# Designing a minibinder against a bacterial GIY-YIG domain protein

A tryptophan at the very end of the chain marks one edge of the site on this target, a bacterial GIY-YIG domain-containing protein. The rest consists of strands, flanking helices and loops. All structures and binding effects described here came from computation, not experiment.

Target sequence: MSWFLYLVQGKDSSLYTGITTDIQRRVKEHNQKKGAKALRGKLPVKLVYQEVFSDKISAAKREIEIKKLRREEKLELIGAVAQW

Starting binder, 88 residues: DKKKFLKAVEKLLKRYADELKEKGWSEEDIKELFDFLKRMAEKRGGESPEERFFAKILVQTILRQAVKQPKDPNFRKAIESLKKDFLQ

Predicted starting complex, target first:
């Protein structure tokens, strides 16, 4: 079962990092106010980045790494994908 | 529309082909990866723009991971896991 590290961007341009087995379902949960409390007042969110992993532990390690990045470093990850 | 989306995916794959070869991917492995990514994008790229956008991001990040760390066993395991989830 694949796990995904993902970033969503809120209406205020803030970035939120999480992991899930189903990104589409999780983004919908956030936008239905069933997701993270940290996104209150920032809806709607949109997916701006994801990475795939073979297991939860690998995704969780990456989540920790990404959460430690400064905003500019997260934007570099997003910009590399958005160029396309 | 889905047809334009799949053309955009193919263009993206072509742009990465030379870089993957430079990073040590064999032509056979590149073809296998590209065939999988095209099938996945077609399957996930449904009729909605949101689904096509999600699939585009996934394809783009897989390609960037393949270039950045081509021999990383964790990346290879992730691709095999993704193949199992979506092709079987």
């Amino acid at each position: 079962m694949s796990w995904f590290l993902y970033l969503v961007q809120g209406k205020d341009s803030s970035l939120y990092t999480g992991i899930t087995t189903d990104i589409q379902r999780r983004v919908k949960e956030h936008n239905q106010k069933k997701g993270a409390k940290a996104l209150r007042g920032k809806l709607p969110v949109k997916l701006v980045y994801q990475e795939v992993f073979s297991d939860k532990i690998s995704a969780a390690k990456r989540e920790i790494e990404i959460k430690k990045l400064r905003r500019e470093e997260k934007l570099e990850l997003i910009g590399a994908v958005a160029q396309w | 529309d889905k047809k334009k989306f799949l053309k955009a995916v193919e263009k993206l794959l072509k742009r990465y082909a030379d870089e993957l070869k430079e990073k040590g991917w064999s032509e056979e492995d590149i073809k296998e990866l590209f065939d999988f990514l095209k099938r996945m994008a077609e399957k996930r790229g449904g009729e909605s723009p949101e689904e096509r956008f999600f699939a585009k991001i996934l394809v783009q990040t897989i390609l960037r991971q393949a270039v950045k760390q081509p021999k990383d066993p964790n990346f290879r395991k992730a691709i095999e896991s993704l193949k199992k989830d979506f092709l079987q």

The binder met the target mainly through its third and fourth helices. At each step, a script made paired swaps in the binder, and the result was compared with the working design, the best so far. Only improvements were carried forward.

## 1. Leu58 and Gln65

Leucine 58 to phenylalanine came with glutamine 65 to asparagine, both in helix 3. The leucine had rested on target Gln50, and the glutamine had grazed target Glu51 and Val52. The pair was predicted to worsen binding and was dropped.

Phe58 added target Phe4, but binder Phe54 lost its backbone hydrogen bond to target Gln50, and binder Ile57 lost some packing. Similar losses accompanied harmless swaps elsewhere, so the cause was unclear.

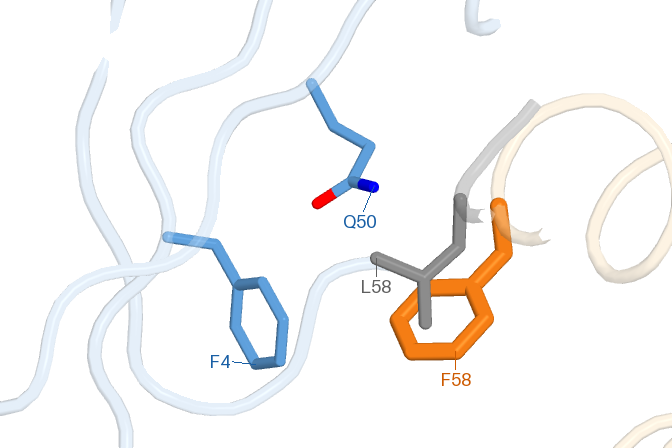
Leucine 58 to phenylalanine beside target Phe4 and Gln50, with the old side chain gray, the new one orange and target residues blue. These views use one predicted model apiece and draw its polar contacts as dashes; only those that persist from model to model count as bonds in the text.

## 2. Gln60 and Arg64

Glutamine 60 to arginine came with arginine 64 to tyrosine. Gln60 had touched target Val81 and Trp84 and hydrogen-bonded to the Val81 backbone, while Arg64 had lain against target Ala80. With the working design as the baseline, predicted affinity stayed level.

Arg60 kept those contacts and reached target Gln83, and Tyr64 extended to Val81. Both positions apparently had room for bulk without profiting from it.

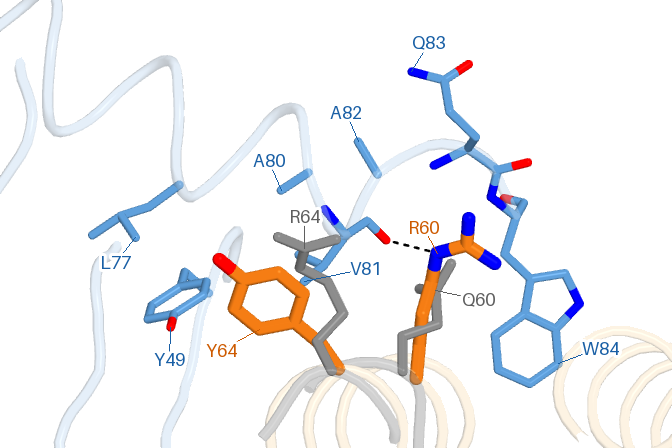
Glutamine 60 to arginine and arginine 64 to tyrosine near target Ala80, Val81, Gln83 and Trp84.

## 3. Gln65 and Leu82

Glutamine 65 to phenylalanine came with leucine 82 to valine. Gln65 had brushed target Glu51 and Val52. Leu82, in helix 4, had touched Val52 and made a backbone hydrogen bond to target Ser2. There was reason to expect far weaker binding, and the pair was discarded.

The binder could not be placed reliably. A rigid ring may have crowded the target strand, or beta-branched valine may have unsettled the helix.

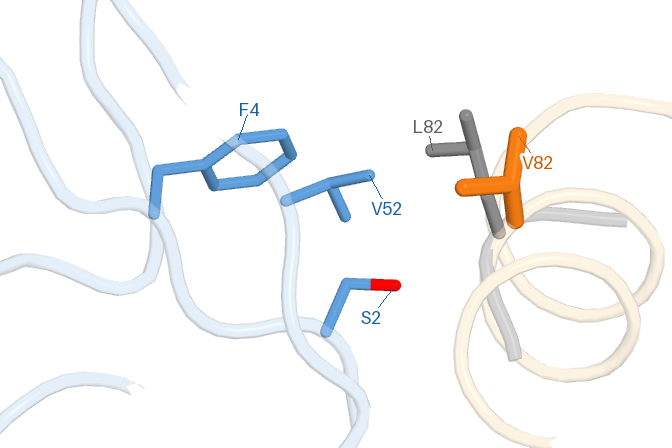
Leucine 82 to valine near target Ser2, Phe4 and Val52.

## 4. Leu58 and Lys77

Leucine 58, which lay against target Gln50, went to tyrosine, and lysine 77, which skimmed target Ser54, went to glutamate. The pair left modelled binding about where it was.

Tyr58 reached target Ile23 as well, and Glu77 settled against Ser54. An aromatic ring could evidently fit at 58, so ring size alone was an unlikely explanation for step 1.

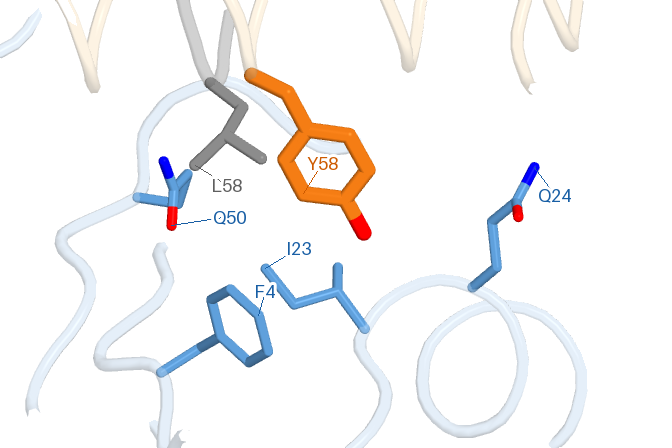
Leucine 58 to tyrosine among target Phe4, Ile23, Gln24 and Gln50.

## 5. Gln60 and Arg64

Glutamine 60 to leucine and arginine 64 to phenylalanine replaced polar residues that had touched target Ala80, Val81 and Trp84. Predicted affinity remained at baseline.

Leu60 kept the packing but could not hydrogen-bond to the Val81 backbone, and Phe64 spread onto target Tyr49 and Leu77. Either that bond mattered little or the extra nonpolar contact offset its loss.

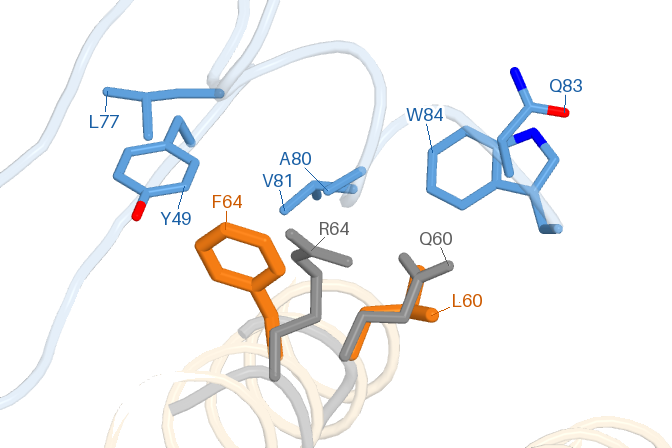
Arginine 64 to phenylalanine and glutamine 60 to leucine near target Tyr49, Leu77, Ala80, Val81 and Trp84.

## 6. Glu51 and Gln65

Glutamate 51 to phenylalanine came with glutamine 65 to methionine. The glutamate had only grazed target Gln24, and the glutamine target Glu51 and Val52. Binding was expected to be neither stronger nor weaker.

Phe51 leaned on Gln24, while Met65 stayed at the fringe of Val52. Methionine's length and flexibility resemble glutamine's, which may explain why it was tolerated.

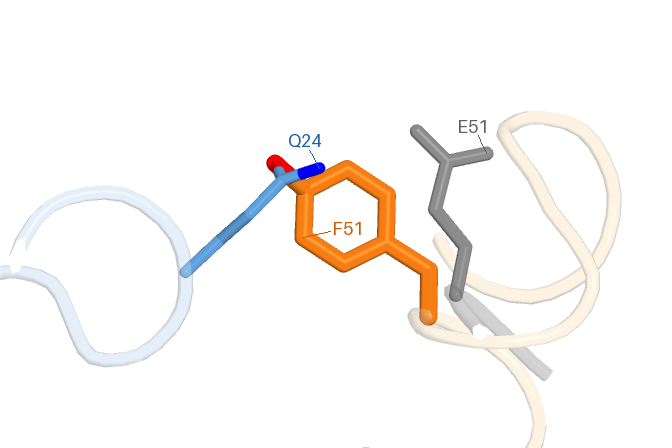
Glutamate 51 to phenylalanine beside target Gln24.

## 7. Tyr16 and Lys77

Tyrosine 16 to valine came with lysine 77 to phenylalanine. Tyr16, in helix 1, had made no lasting contact with the target, and Lys77 had skimmed target Ser54. The swaps left predicted binding essentially alone.

Neither new side chain engaged the target more closely, suggesting that both positions were too peripheral to matter much.

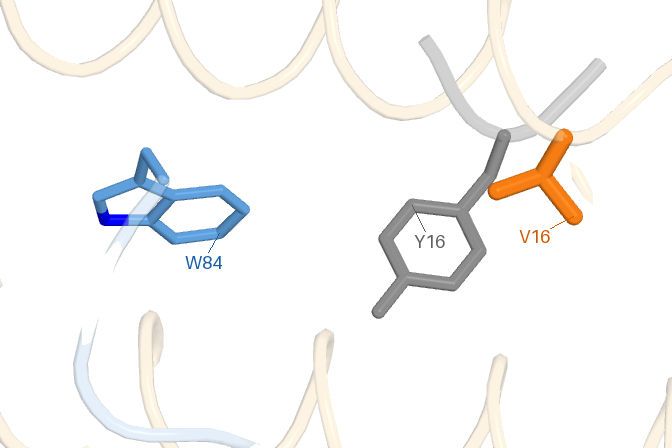
Tyrosine 16 to valine, shown with target Trp84.

## 8. Arg64 and Asp85

Arginine 64, which lay on target Ala80, went to valine, and aspartate 85 went to methionine. Asp85 had touched target Met1 and hydrogen-bonded to the backbone and side chain of target Ser2. Computed affinity held near that of the working design.

Val64 hardly reached the target, and Met85 made no steady contact. The aspartate's bonds seemed dispensable, perhaps because water competes well at a chain end, or because new bonds from binder Thr61 and Gln65 compensated.

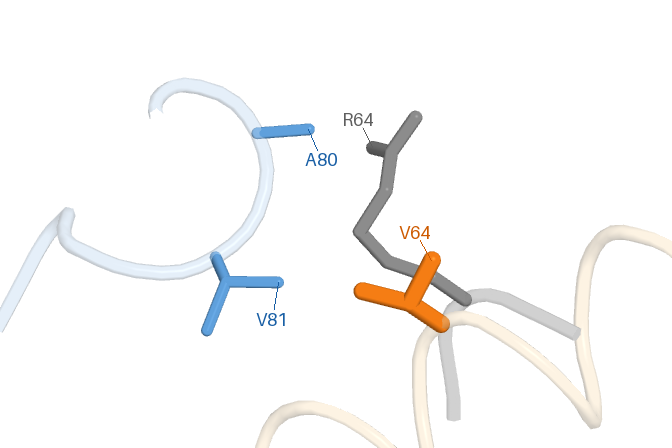
Arginine 64 to valine near target Ala80 and Val81.

## 9. Thr61 and Ala78

Threonine 61 to glutamine came with alanine 78 to phenylalanine. Thr61 had nestled against target Tyr49, Gln50 and Val81, hydrogen-bonding to the Gln50 backbone. Ala78 had sat against target Val52 and Phe53. There was reason to expect much weaker binding, and the working design stood.

No dependable bound arrangement emerged. Both swaps enlarged small, closely fitted residues, so either could have pushed the helices off the target.

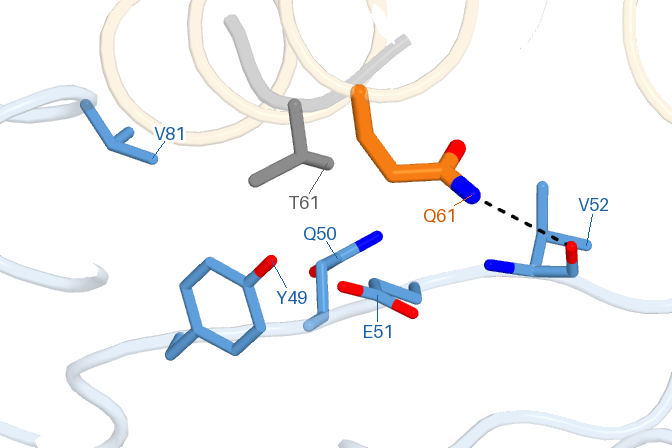
Threonine 61 to glutamine among target Tyr49, Gln50, Glu51, Val52 and Val81.

## 10. Arg15 and Arg64

Arginine 15 to glutamine and arginine 64 to glutamine removed positive charges that had brushed target Trp84 and rested on target Ala80, respectively. The pair made little difference to modelled binding.

Gln15 fell out of steady contact, while Gln64 hydrogen-bonded to the Ala80 backbone. Neither charge appeared necessary.

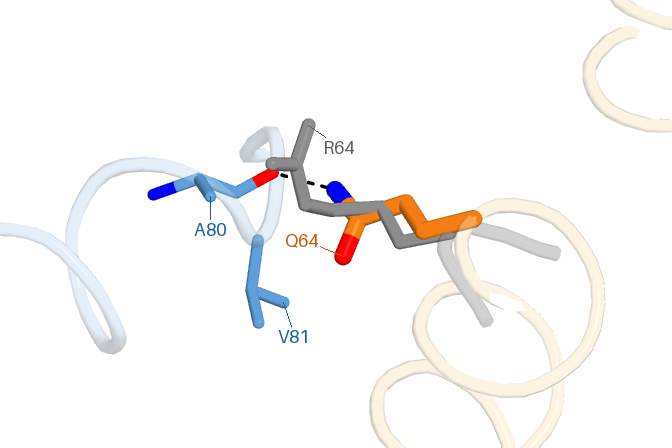
Arginine 64 to glutamine beside target Ala80 and Val81.

## 11. Glu51 and Ile57

Glutamate 51 to arginine came with isoleucine 57 to threonine. Glu51 had grazed target Gln24, whereas Ile57 had lain along target Leu47, Val48, Tyr49 and Gln50. Predicted affinity fell below baseline, and the pair was set aside.

Arg51 leaned on Gln24, but Thr57 retained only Gln50. A smaller, polar side chain probably covered this largely nonpolar stretch poorly, although the charge reversal at 51 could have contributed.

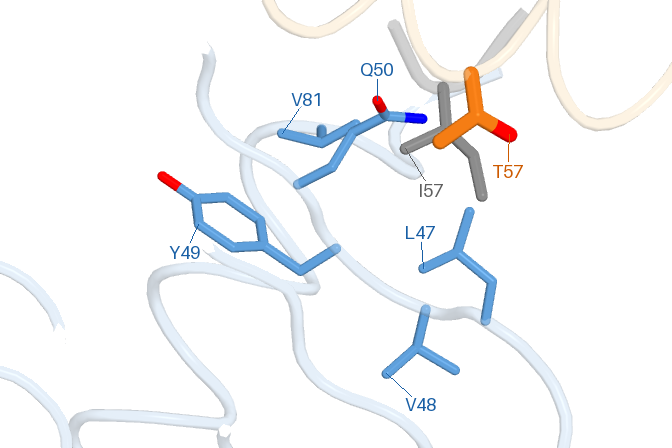
Isoleucine 57 to threonine near target Leu47, Val48, Tyr49, Gln50 and Val81.

## 12. Leu58 and Arg64

Leucine 58 to histidine and arginine 64 to valine replaced the residues resting on target Gln50 and Ala80, respectively. There was reason to expect roughly unchanged binding.

His58 touched target Phe4 and Gln50, much as phenylalanine had, and Val64 only skimmed Ala80. This shifted suspicion for step 1 toward the shortened side chain at 65, without settling the matter.

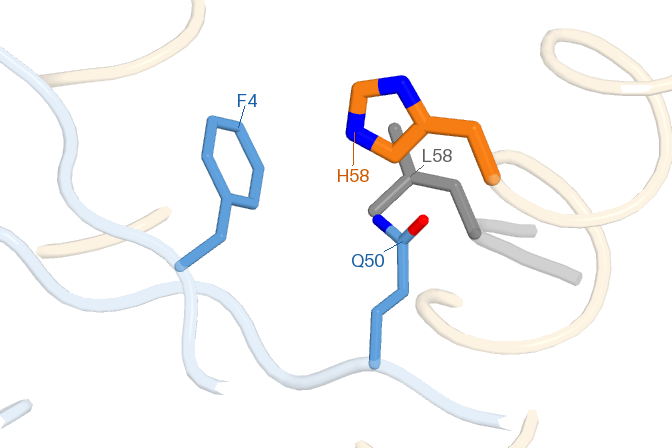
Leucine 58 to histidine beside target Phe4 and Gln50.

## 13. Glu51 and Ile57

Glutamate 51, at the fringe of target Gln24, went to alanine, and isoleucine 57, spanning target Leu47 to Gln50, went to valine. The pair left predicted binding about the same.

Ala51 stayed marginal, and Val57 touched target Tyr49, Gln50 and Val81. Valine and threonine are similar in shape, so the contrast with step 11 suggested that position 57 needed nonpolar character, though the accompanying swaps differed.

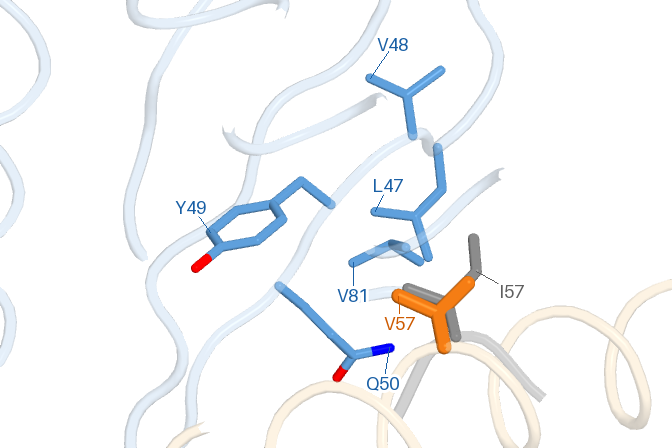
Isoleucine 57 to valine near target Leu47, Val48, Tyr49, Gln50 and Val81.

## 14. Gln60 and Ser81

Glutamine 60 to isoleucine came with serine 81 to asparagine. Gln60 had touched target Trp84 and hydrogen-bonded to the backbone of target Val81. Ser81 had hydrogen-bonded to target Ser2 and touched target Ser54. Predicted affinity rose above baseline, and this became the working design.

Ile60 sat against Val81 and Trp84, while Asn81 made only glancing contacts. Binder Arg44, Thr61 and Gln65 gained hydrogen bonds to target Gln24, Gln50 and the Val52 backbone, respectively. Isoleucine plausibly suited its nonpolar neighbors, but leucine had brought no gain in step 5, and similar bonds had appeared in neutral steps. Neither swap could be credited alone.

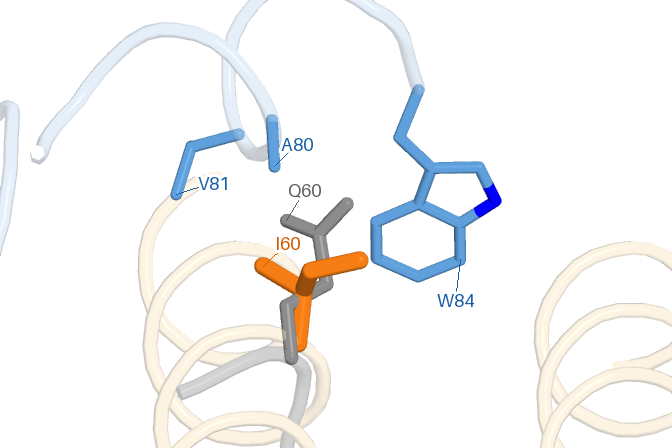
Glutamine 60 to isoleucine beside target Ala80, Val81 and Trp84.

## 15. Phe54 and Lys56

Phenylalanine 54 to valine came with lysine 56 to histidine. Phe54 had covered target Ile23, Gln24 and Leu47, and Lys56 had lain along target Trp84, hydrogen-bonding to its backbone. Binding was expected to be far weaker, so neither swap was kept.

Val54 no longer reached Ile23, His56 scarcely met Trp84, and binder Val9 also lost that tryptophan. Shorter side chains probably left both patches poorly covered.

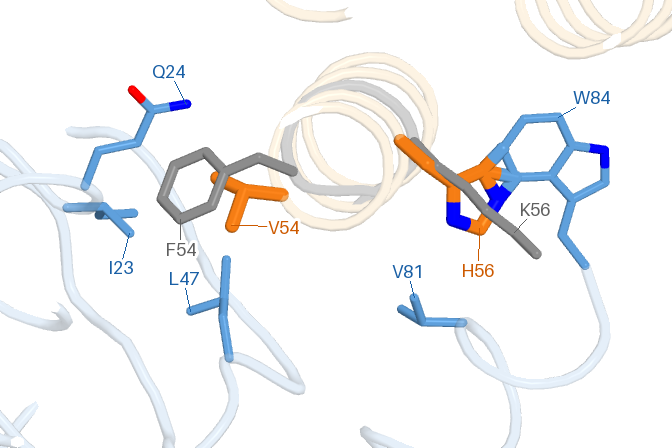
Phenylalanine 54 to valine and lysine 56 to histidine near target Ile23, Gln24, Leu47 and Trp84.

## 16. Phe53 and Leu82

Phenylalanine 53 to histidine came with leucine 82 to serine. Phe53 had grazed target Leu47. Leu82 had by then been touching target Phe4, with a backbone hydrogen bond to target Ser2. The pair improved modelled binding and was carried forward.

His53 hydrogen-bonded to the Leu47 backbone. Ser82 added a hydrogen bond to Ser2, although binder Asp85 lost one, and binder Phe86 took over contact with Phe4. Both new side chains apparently found polar partners their predecessors could not use, but their contributions were not separated.

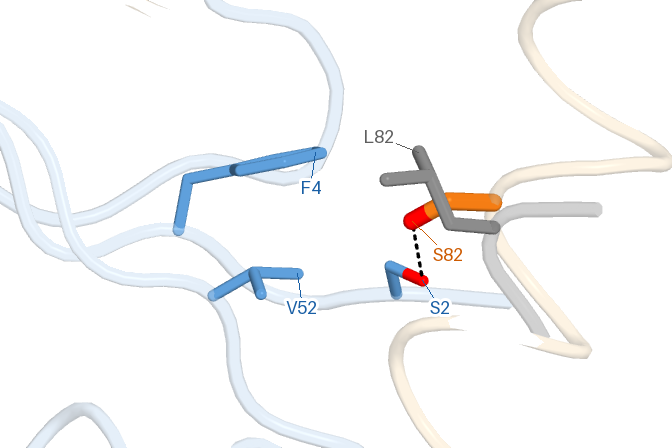
Leucine 82 to serine near target Ser2, Phe4 and Val52.

## What the target wants

The best design carried His53, Ile60, Asn81 and Ser82. It was predicted to bind far better than the starting design, with a confidently modelled interface.

Final sequence: DKKKFLKAVEKLLKRYADELKEKGWSEEDIKELFDFLKRMAEKRGGESPEERHFAKILVITILRQAVKQPKDPNFRKAIENSKKDFLQ

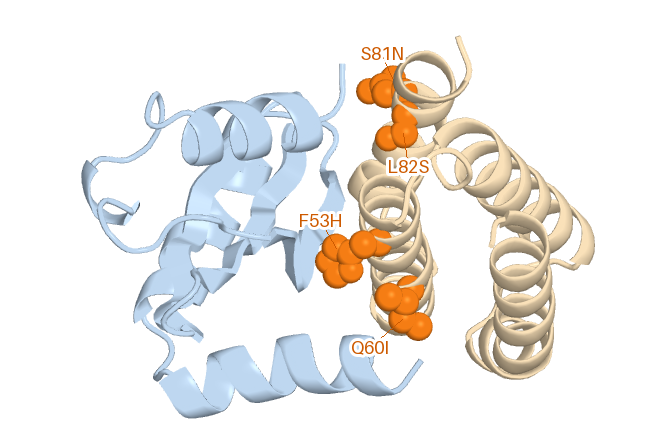
The final complex, with the target pale blue, the binder pale orange and side chains changed from the start as orange spheres.

The predictions favored a nonpolar core on binder helix 3: a large residue such as Phe54 over target Ile23 and Leu47, isoleucine or valine at 57 along the strand, and Lys56 and Ile60 against target Trp84, which helix 1 also touched. They favored small residues at the close approaches, Thr61 by target Gln50 and Ala78 by target Val52. Around these, the best model had hydrogen bonds from His53 to the target Leu47 backbone, Gln65 to the target Val52 backbone, and Ser82 to target Ser2.

Binder positions 51, 58, 64 and 77 accepted varied side chains with no predicted gain. With the caveat that every swap had a partner, the predictions argued against shortening 54 and 56, enlarging 61 and 78, placing threonine at 57 or valine at 82, and putting asparagine or phenylalanine at 65.